# Changing a minibinder against a putative pre-16S rRNA nuclease

The target is a putative pre-16S rRNA nuclease from an Actinomycetota bacterium.

Target sequence: MTTGLALVRKIALDIGSKRIGIAITDETNTLARPLTTIERSNVKTEAKMLTRIIKENEVDIIVAGMPVDLKGAKGVAAQNIEEYLEKLDKLTDTPIIRYDERFTTKIAEDFLRASGLKKGKRKKIIDEAAATIILQNYLEHAKKNQA

Starting binder: ESIKERIRKIFKKIVKMFPGRLKRILKEKKKKKEEGEDEDELEEEEDKLLNGFIEFLALYTKLMNQ

Predicted starting complex, target first:
């Protein structure tokens, strides 16, 4: 068996007002894939669910998407997410990296609406897609910094 | 940068095929539900298609960021 780096995975969170989309890396940290969507109720409940995911998948880092505009400015949505993350930081031992992202899921939204998929399932898939893309961008950025 | 433009064109064509494939699965699920038949195999196929679509988006993201 190779060293523990082959078993250490990363997750990303797309934090909305009602749901959190979650993505996870493969075992080589090469490609992100959708994992699940959590319905929000309170931060303590979400922290317990995340702790289970982290333990079961040996996750070392949580990447939280921070919405920014095209100039990199952070608005009210980003402030709300940061306040949530500050509470979450106190409830989990796993580091939570904030990652600025200017990403849209409109193509995915249009595709799913055209298919006739039920609204509730569309929203869950969109949240997981957003989290997956956040994580993939983080992985590509991390590779460039490691040269 | 003709290679990335070729990849972008192929990606857009493949993405446009997903609504038709998903619509077909949803239609078959409705038919089986109306006939009182088990939908589990079609539900699994639907989930695989949706997850595959998301993984395809991730692959596209990776290729266009290199």
């Amino acid at each position: 068996m190779t060293t523990g780096l082959a078993l250490v995975r990363k997750i990303a969170l797309d934090i909305g007002s009602k749901r959190i989309g979650i993505a996870i890396t493969d075992e080589t940290n090469t490609l992100a894939r959708p994992l699940t969507t959590i319905e929000r109720s309170n931060v303590k409940t979400e922290a317990k669910m995340l702790t289970r995911i982290i333990k079961e998948n040996e996750v070392d880092i949580i990447v939280a998407g921070m919405p920014v505009d095209l100039k990199g400015a952070k608005g009210v949505a980003a402030q709300n997410i940061e306040e949530y993350l500050e509470k979450l930081d106190k409830l989990t031992d796993t580091p939570i990296i904030r990652y600025d992202e200017r990403f849209t899921t409109k193509i995915a939204e249009d595709f799913l609406r055209a298919s006739g998929l039920k609204k509730g399932k569309r929203k869950k898939i969109i949240d997981e897609a957003a989290a997956t893309i956040i994580l993939q961008n983080y992985l590509e950025h991390a590779k460039k910094n490691q040269a | 940068e003709s290679i990335k433009e070729r990849i972008r064109k192929i990606f857009k064509k493949i993405v446009k095929m997903f609504p038709g494939r998903l619509k077909r699965i949803l239609k078959e699920k409705k038919k089986k539900k109306e006939e009182g038949e088990d939908e589990d195999e079609l539900e699994e196929e639907e989930d695989k298609l949706l997850n595959g679509f998301i993984e395809f988006l991730a692959l596209y993201t990776k290729l266009m960021n290199q």

All structures and effects described here come from computer predictions of the interface, not from measurements.

## Mutant 1

Changing binder Phe18 to Lys made the design rank far worse than the start. Phe18, in the first helix, had packed against target Phe111, and the mutant could not be placed reliably. A charged side chain was probably a poor partner for that aromatic ring.

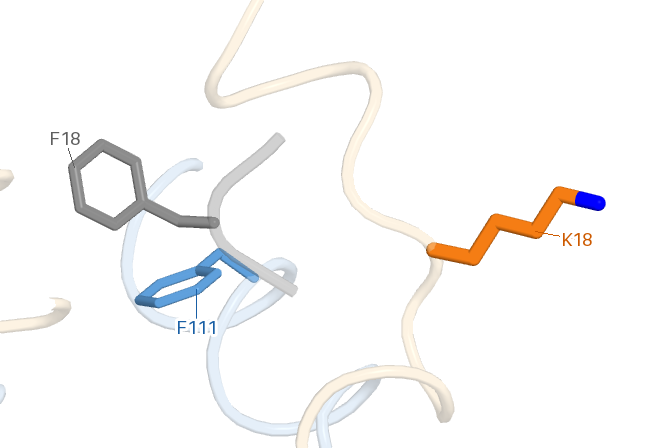
Phe18 to Lys overlaid on the earlier pose near Phe111, with the old side chain gray, the new one orange and target residues blue. These views use one predicted model apiece and draw its polar contacts as dashes; a bond that most other predictions lack is treated as absent in the text.

## Mutant 2

With Asn51 to Trp and Ile54 to Tyr in the second helix, predicted affinity fell sharply. Asn51 had touched target Pro34, while Ile54 nestled among target Pro34, Ile125, Ala129 and Thr132. No convincing pose emerged, perhaps because one or both large rings lacked room.

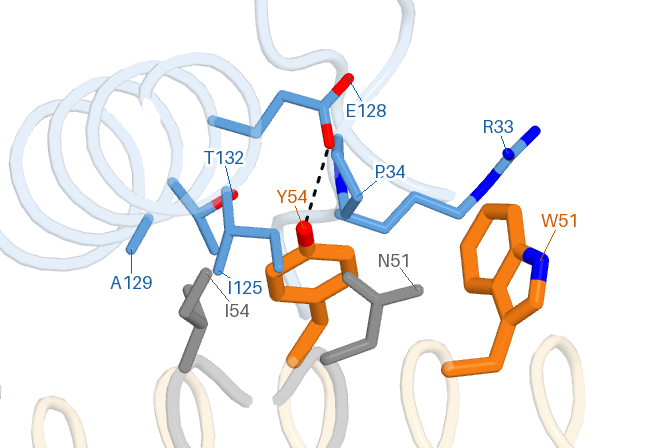
Asn51 to Trp and Ile54 to Tyr, with target Pro34, Ile125, Ala129 and Thr132.

## Mutant 3

Glu46 to Ile plus Glu55 to Thr was expected to give a much weaker binder. Both changes removed an acid beside a basic target residue: Glu46 had formed a salt bridge with Lys121, and Glu55 had rested against Arg33. The binder's position became uncertain, and either loss could have been responsible.

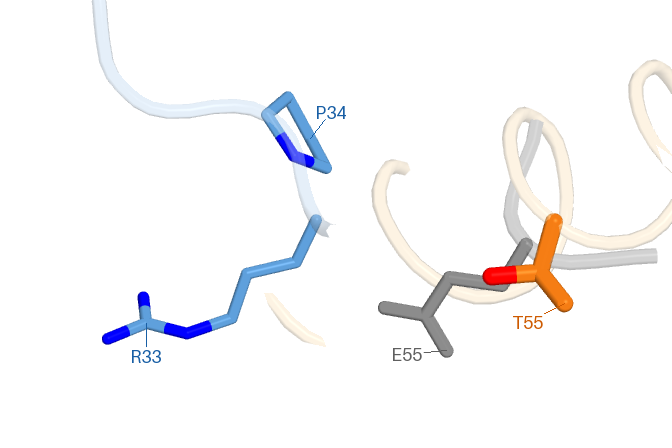
Glu55 to Thr beside target Arg33 and Pro34.

## Mutant 4

Glu55 to Met, on its own, ranked far worse. Again there was no dependable pose. Methionine is long enough to lie along target Arg33 but is uncharged, suggesting that the acid mattered even without a clear salt bridge.

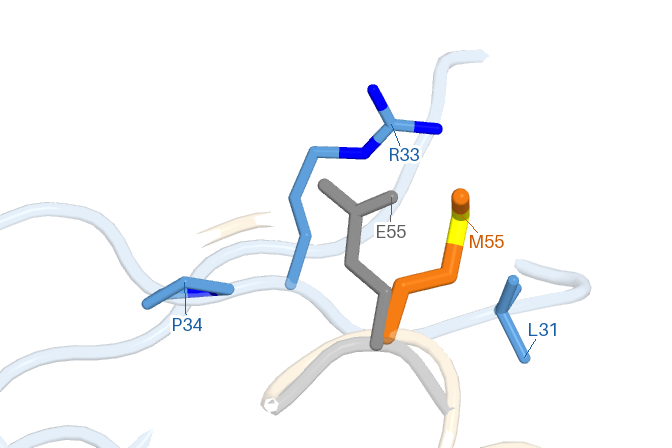
Glu55 to Met overlaid on the earlier pose near target Leu31, Arg33 and Pro34.

## Mutant 5

Thr61 to Ile raised predicted affinity, making this the best design so far. Late in the second helix, threonine had touched only target Gln136. Isoleucine also reached target Ala108, Ile133 and Asn137, so the larger, nonpolar side chain probably filled this spot better.

The pose shifted too. Binder Phe11 met target Phe111, Phe18 moved from that ring to target Ser115 and Leu117, and binder Pro19 and Leu22 lost contacts.

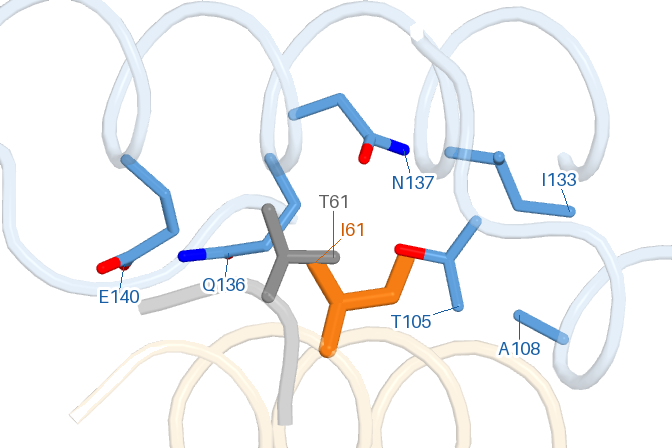
Thr61 to Ile among target Ala108, Ile133, Gln136 and Asn137.

## Mutant 6

Leu57 to Trp with Ile61 to Lys ranked far below the best design so far. Leu57 had packed against target Phe111 and Leu112, and Ile61 against the patch around target Ile133. Added bulk or a partly buried charge could explain why no reliable pose was found.

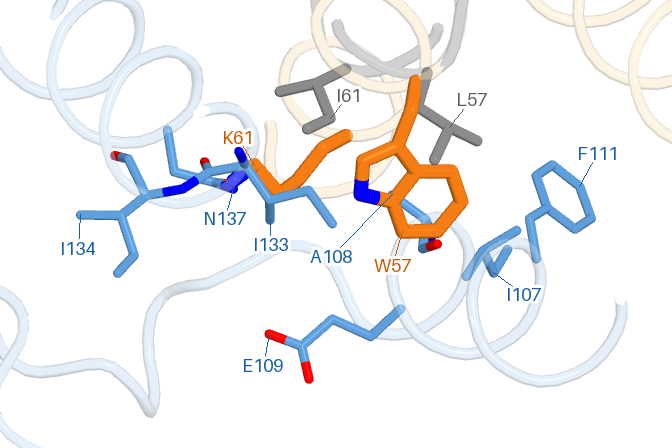
Leu57 to Trp and Ile61 to Lys overlaid on the earlier pose near target Ala108, Phe111, Ile133 and Asn137.

## Mutant 7

Predicted affinity dropped steeply with Lys62 to Tyr and Asn65 to Ser. Lys62 had touched target Thr30, Leu31 and Glu140, while Asn65 packed on Glu140 and hydrogen-bonded to target Lys144. Serine may have been too short to keep that bond, though the pose was too uncertain to tell.

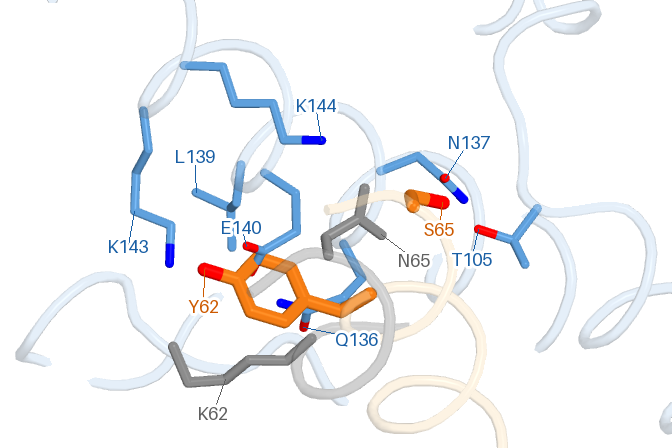
Lys62 to Tyr and Asn65 to Ser overlaid on the earlier pose near target Glu140, Lys143 and Lys144.

## Mutant 8

Leu26 to Val together with Lys62 to Tyr was expected to be a stronger binder, and both changes were kept. In the first helix, Val26 packed against target Gly116 and Leu117, where leucine had lacked a stable contact. Tyr62 stayed on target Thr30 and Leu31, giving up Glu140 but removing a positive charge near target Lys143.

The pose shifted again, returning binder Phe18 and Pro19 to target Phe111, and Leu22 to target Ser115. Neither change was tested alone, but tyrosine's presence here casts suspicion on Ser65 in the previous mutant.

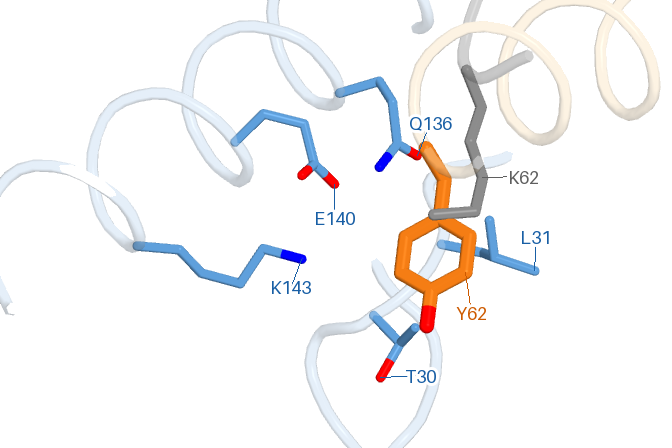
Lys62 to Tyr with target Thr30, Leu31, Glu140 and Lys143.

## Mutant 9

Glu46 to Asp and Ala58 to Ser, both in the second helix, ranked far worse than the best design so far. Glu46 had touched target Leu117 and paired with Lys121, while Ala58 sat against target Gln136. No trustworthy pose remained. The shorter acid may have lacked reach, or serine's hydroxyl may have fitted poorly.

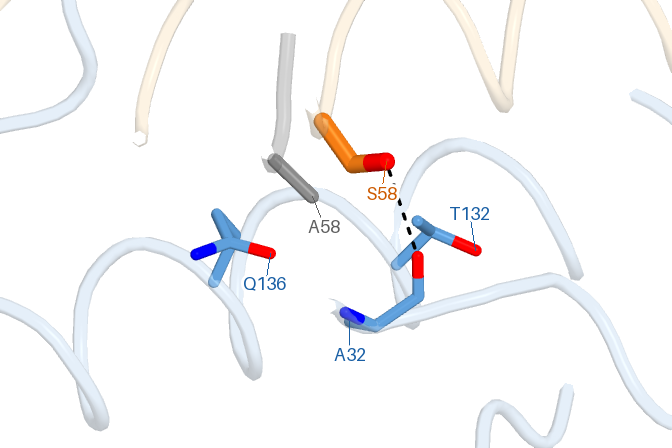
Ala58 to Ser near target Ala32, Thr132 and Gln136.

## Mutant 10

Combining Leu22 to Lys with Leu59 to Val caused a large fall in predicted affinity. Leu22 had packed on target Ser115, but lysine found no lasting partner, whereas Val59 kept leucine's contact with target Leu31. The pose shifted and binder Phe18 and Pro19 left target Phe111, hinting that the new charge unsettled the first helix.

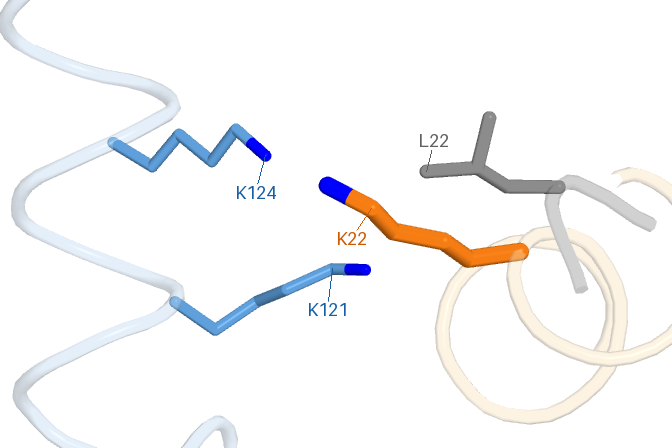
Leu22 to Lys near target Lys121 and Lys124, with the old binder overlaid on the new pose.

## Mutant 11

Asp47 to Ser with Glu55 to Lys was expected to be a far weaker binder. Serine lost the salt bridge that Asp47 had made with target Lys121. Lys55 still lay against target Arg33, now placing two positive groups together, and several first-helix contacts disappeared. Both changes plausibly worsened the charge match.

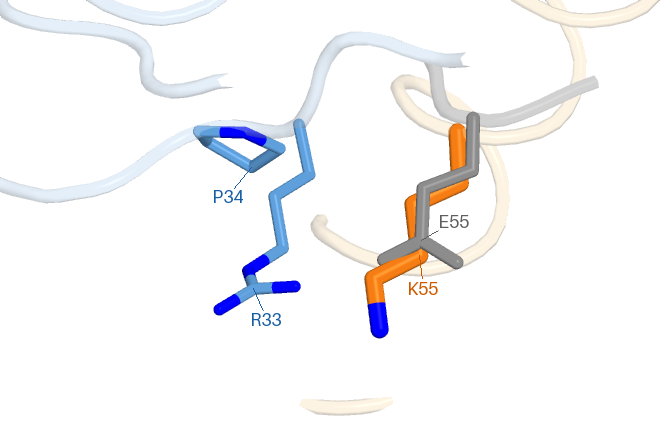
Glu55 to Lys beside target Arg33 and Pro34.

## Mutant 12

Leu57 to Ile and Gln66 to Tyr ranked worse. Ile57 packed against target Ile133, which leucine had only grazed in the best design so far. At the binder's tip, however, tyrosine lost glutamine's hydrogen bond to target Glu140 and gained no steady replacement. That loss may have outweighed the added packing.

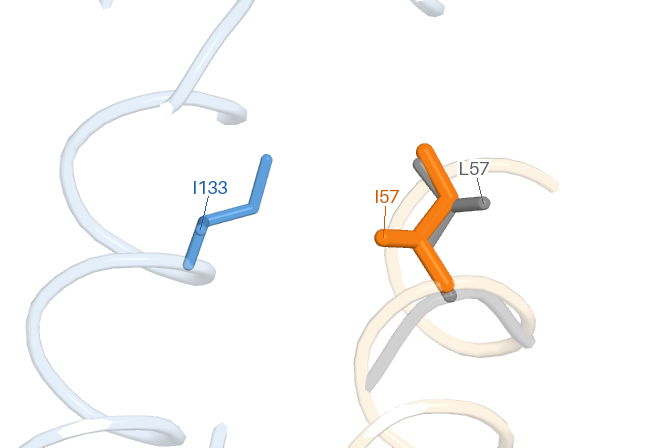
Leu57 to Ile beside target Ile133.

## Mutant 13

Predicted affinity fell with Leu22 to Met and Leu50 to Ile. Met22 kept target Ser115 and added Leu117, while Ile50, in the second helix, retained leucine's contacts with target Leu117 and Ile125. Binder Pro19 slipped off target Phe111, but the contacts offered no clear explanation.

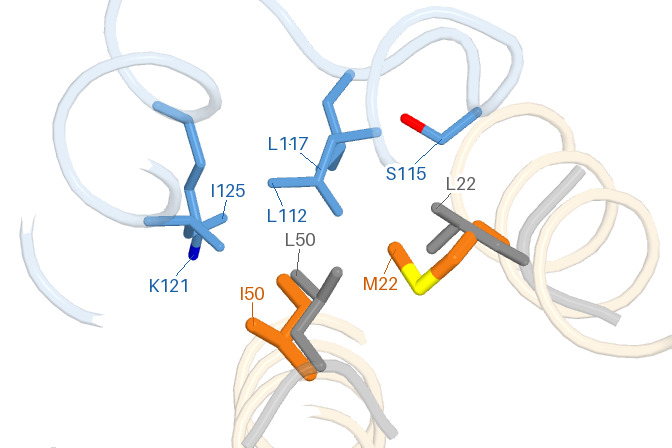
Leu22 to Met and Leu50 to Ile near target Ser115, Leu117 and Ile125.

## Mutant 14

The mutant carrying Glu46 to Met and Ala58 to Val ranked far worse. Met46 exchanged the target Lys121 salt bridge and Leu117 contact for packing against target Lys123. Val58 added target Leu31 to Gln136, but binder Val26 and Leu50 each lost a contact. The missing acid or crowding at position 58 may have loosened the fit.

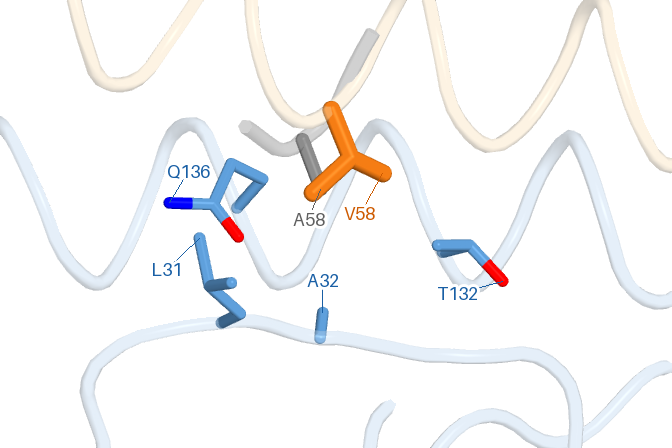
Ala58 to Val among target Leu31, Ala32, Thr132 and Gln136.

## Mutant 15

Asp47 to Thr plus Ala58 to Asp was expected to be a much weaker binder. The first change removed a salt-bridge partner for target Lys121, and the second put a charge where a methyl group had met target Gln136. Either might explain why the binder could not be placed with confidence.

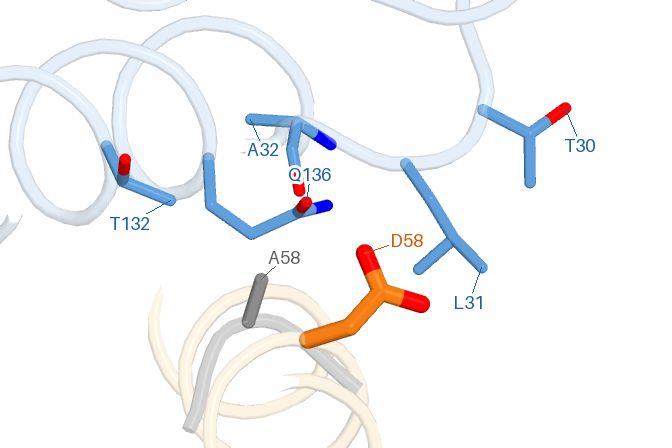
Ala58 to Asp overlaid on the earlier pose near target Leu31, Thr132 and Gln136.

## Mutant 16

With Pro19 to Leu and Lys23 to Gln, predicted affinity rose, and both changes were kept. Leu19 retained proline's contact with target Phe111 and added Ala114 and Ser115. Gln23 touched target Ser115 as lysine had, and also hydrogen-bonded to the backbone of Ala114.

Binder Phe11, Leu22 and Phe53 gained contacts with target Ile107, Phe111 and Ala108, respectively. Removing proline may also have steadied the first helix, though the two changes' contributions could not be separated.

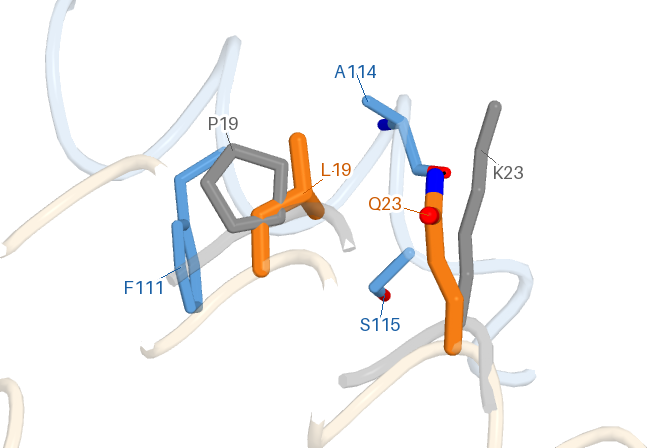
Pro19 to Leu and Lys23 to Gln against target Phe111, Ala114 and Ser115.

## What the predictions favor

Mutant 16 was the best design overall, ranking far better than the start with a confidently predicted interface. It carried Pro19 to Leu, Lys23 to Gln, Leu26 to Val, Thr61 to Ile and Lys62 to Tyr.

Final binder: ESIKERIRKIFKKIVKMFLGRLQRIVKEKKKKKEEGEDEDELEEEEDKLLNGFIEFLALYIYLMNQ

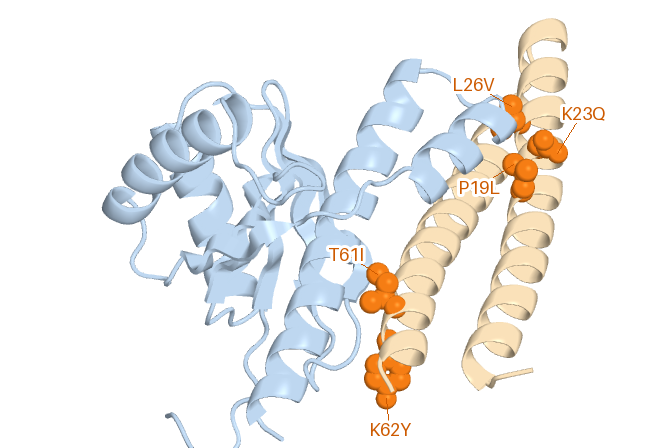
The final complex, with the target pale blue, the binder pale orange and the changed side chains as orange spheres.

On the first helix, the predictions favor nonpolar side chains at 18, 19, 22 and 26, covering the target from Phe111 to Leu117, with Gln23 bonding to its backbone.

On the second, they favor Leu50 and Ile54 against target Ile125, a small Ala58, Ile61 against target Ile133, and Tyr62 by target Leu31. Around this core, they favor keeping the acids: Glu46 and Asp47 for target Lys121, and Glu55 for target Arg33. Asn65 and Gln66 supply hydrogen bonds to target Lys144 and Glu140.

The changes to avoid appear to be lysine at 18, 22 or 61, large rings at 51, 54 or 57, and any loss or shortening of those acids. Most of this evidence came from paired changes, with only Phe18 to Lys, Glu55 to Met and Thr61 to Ile tested alone.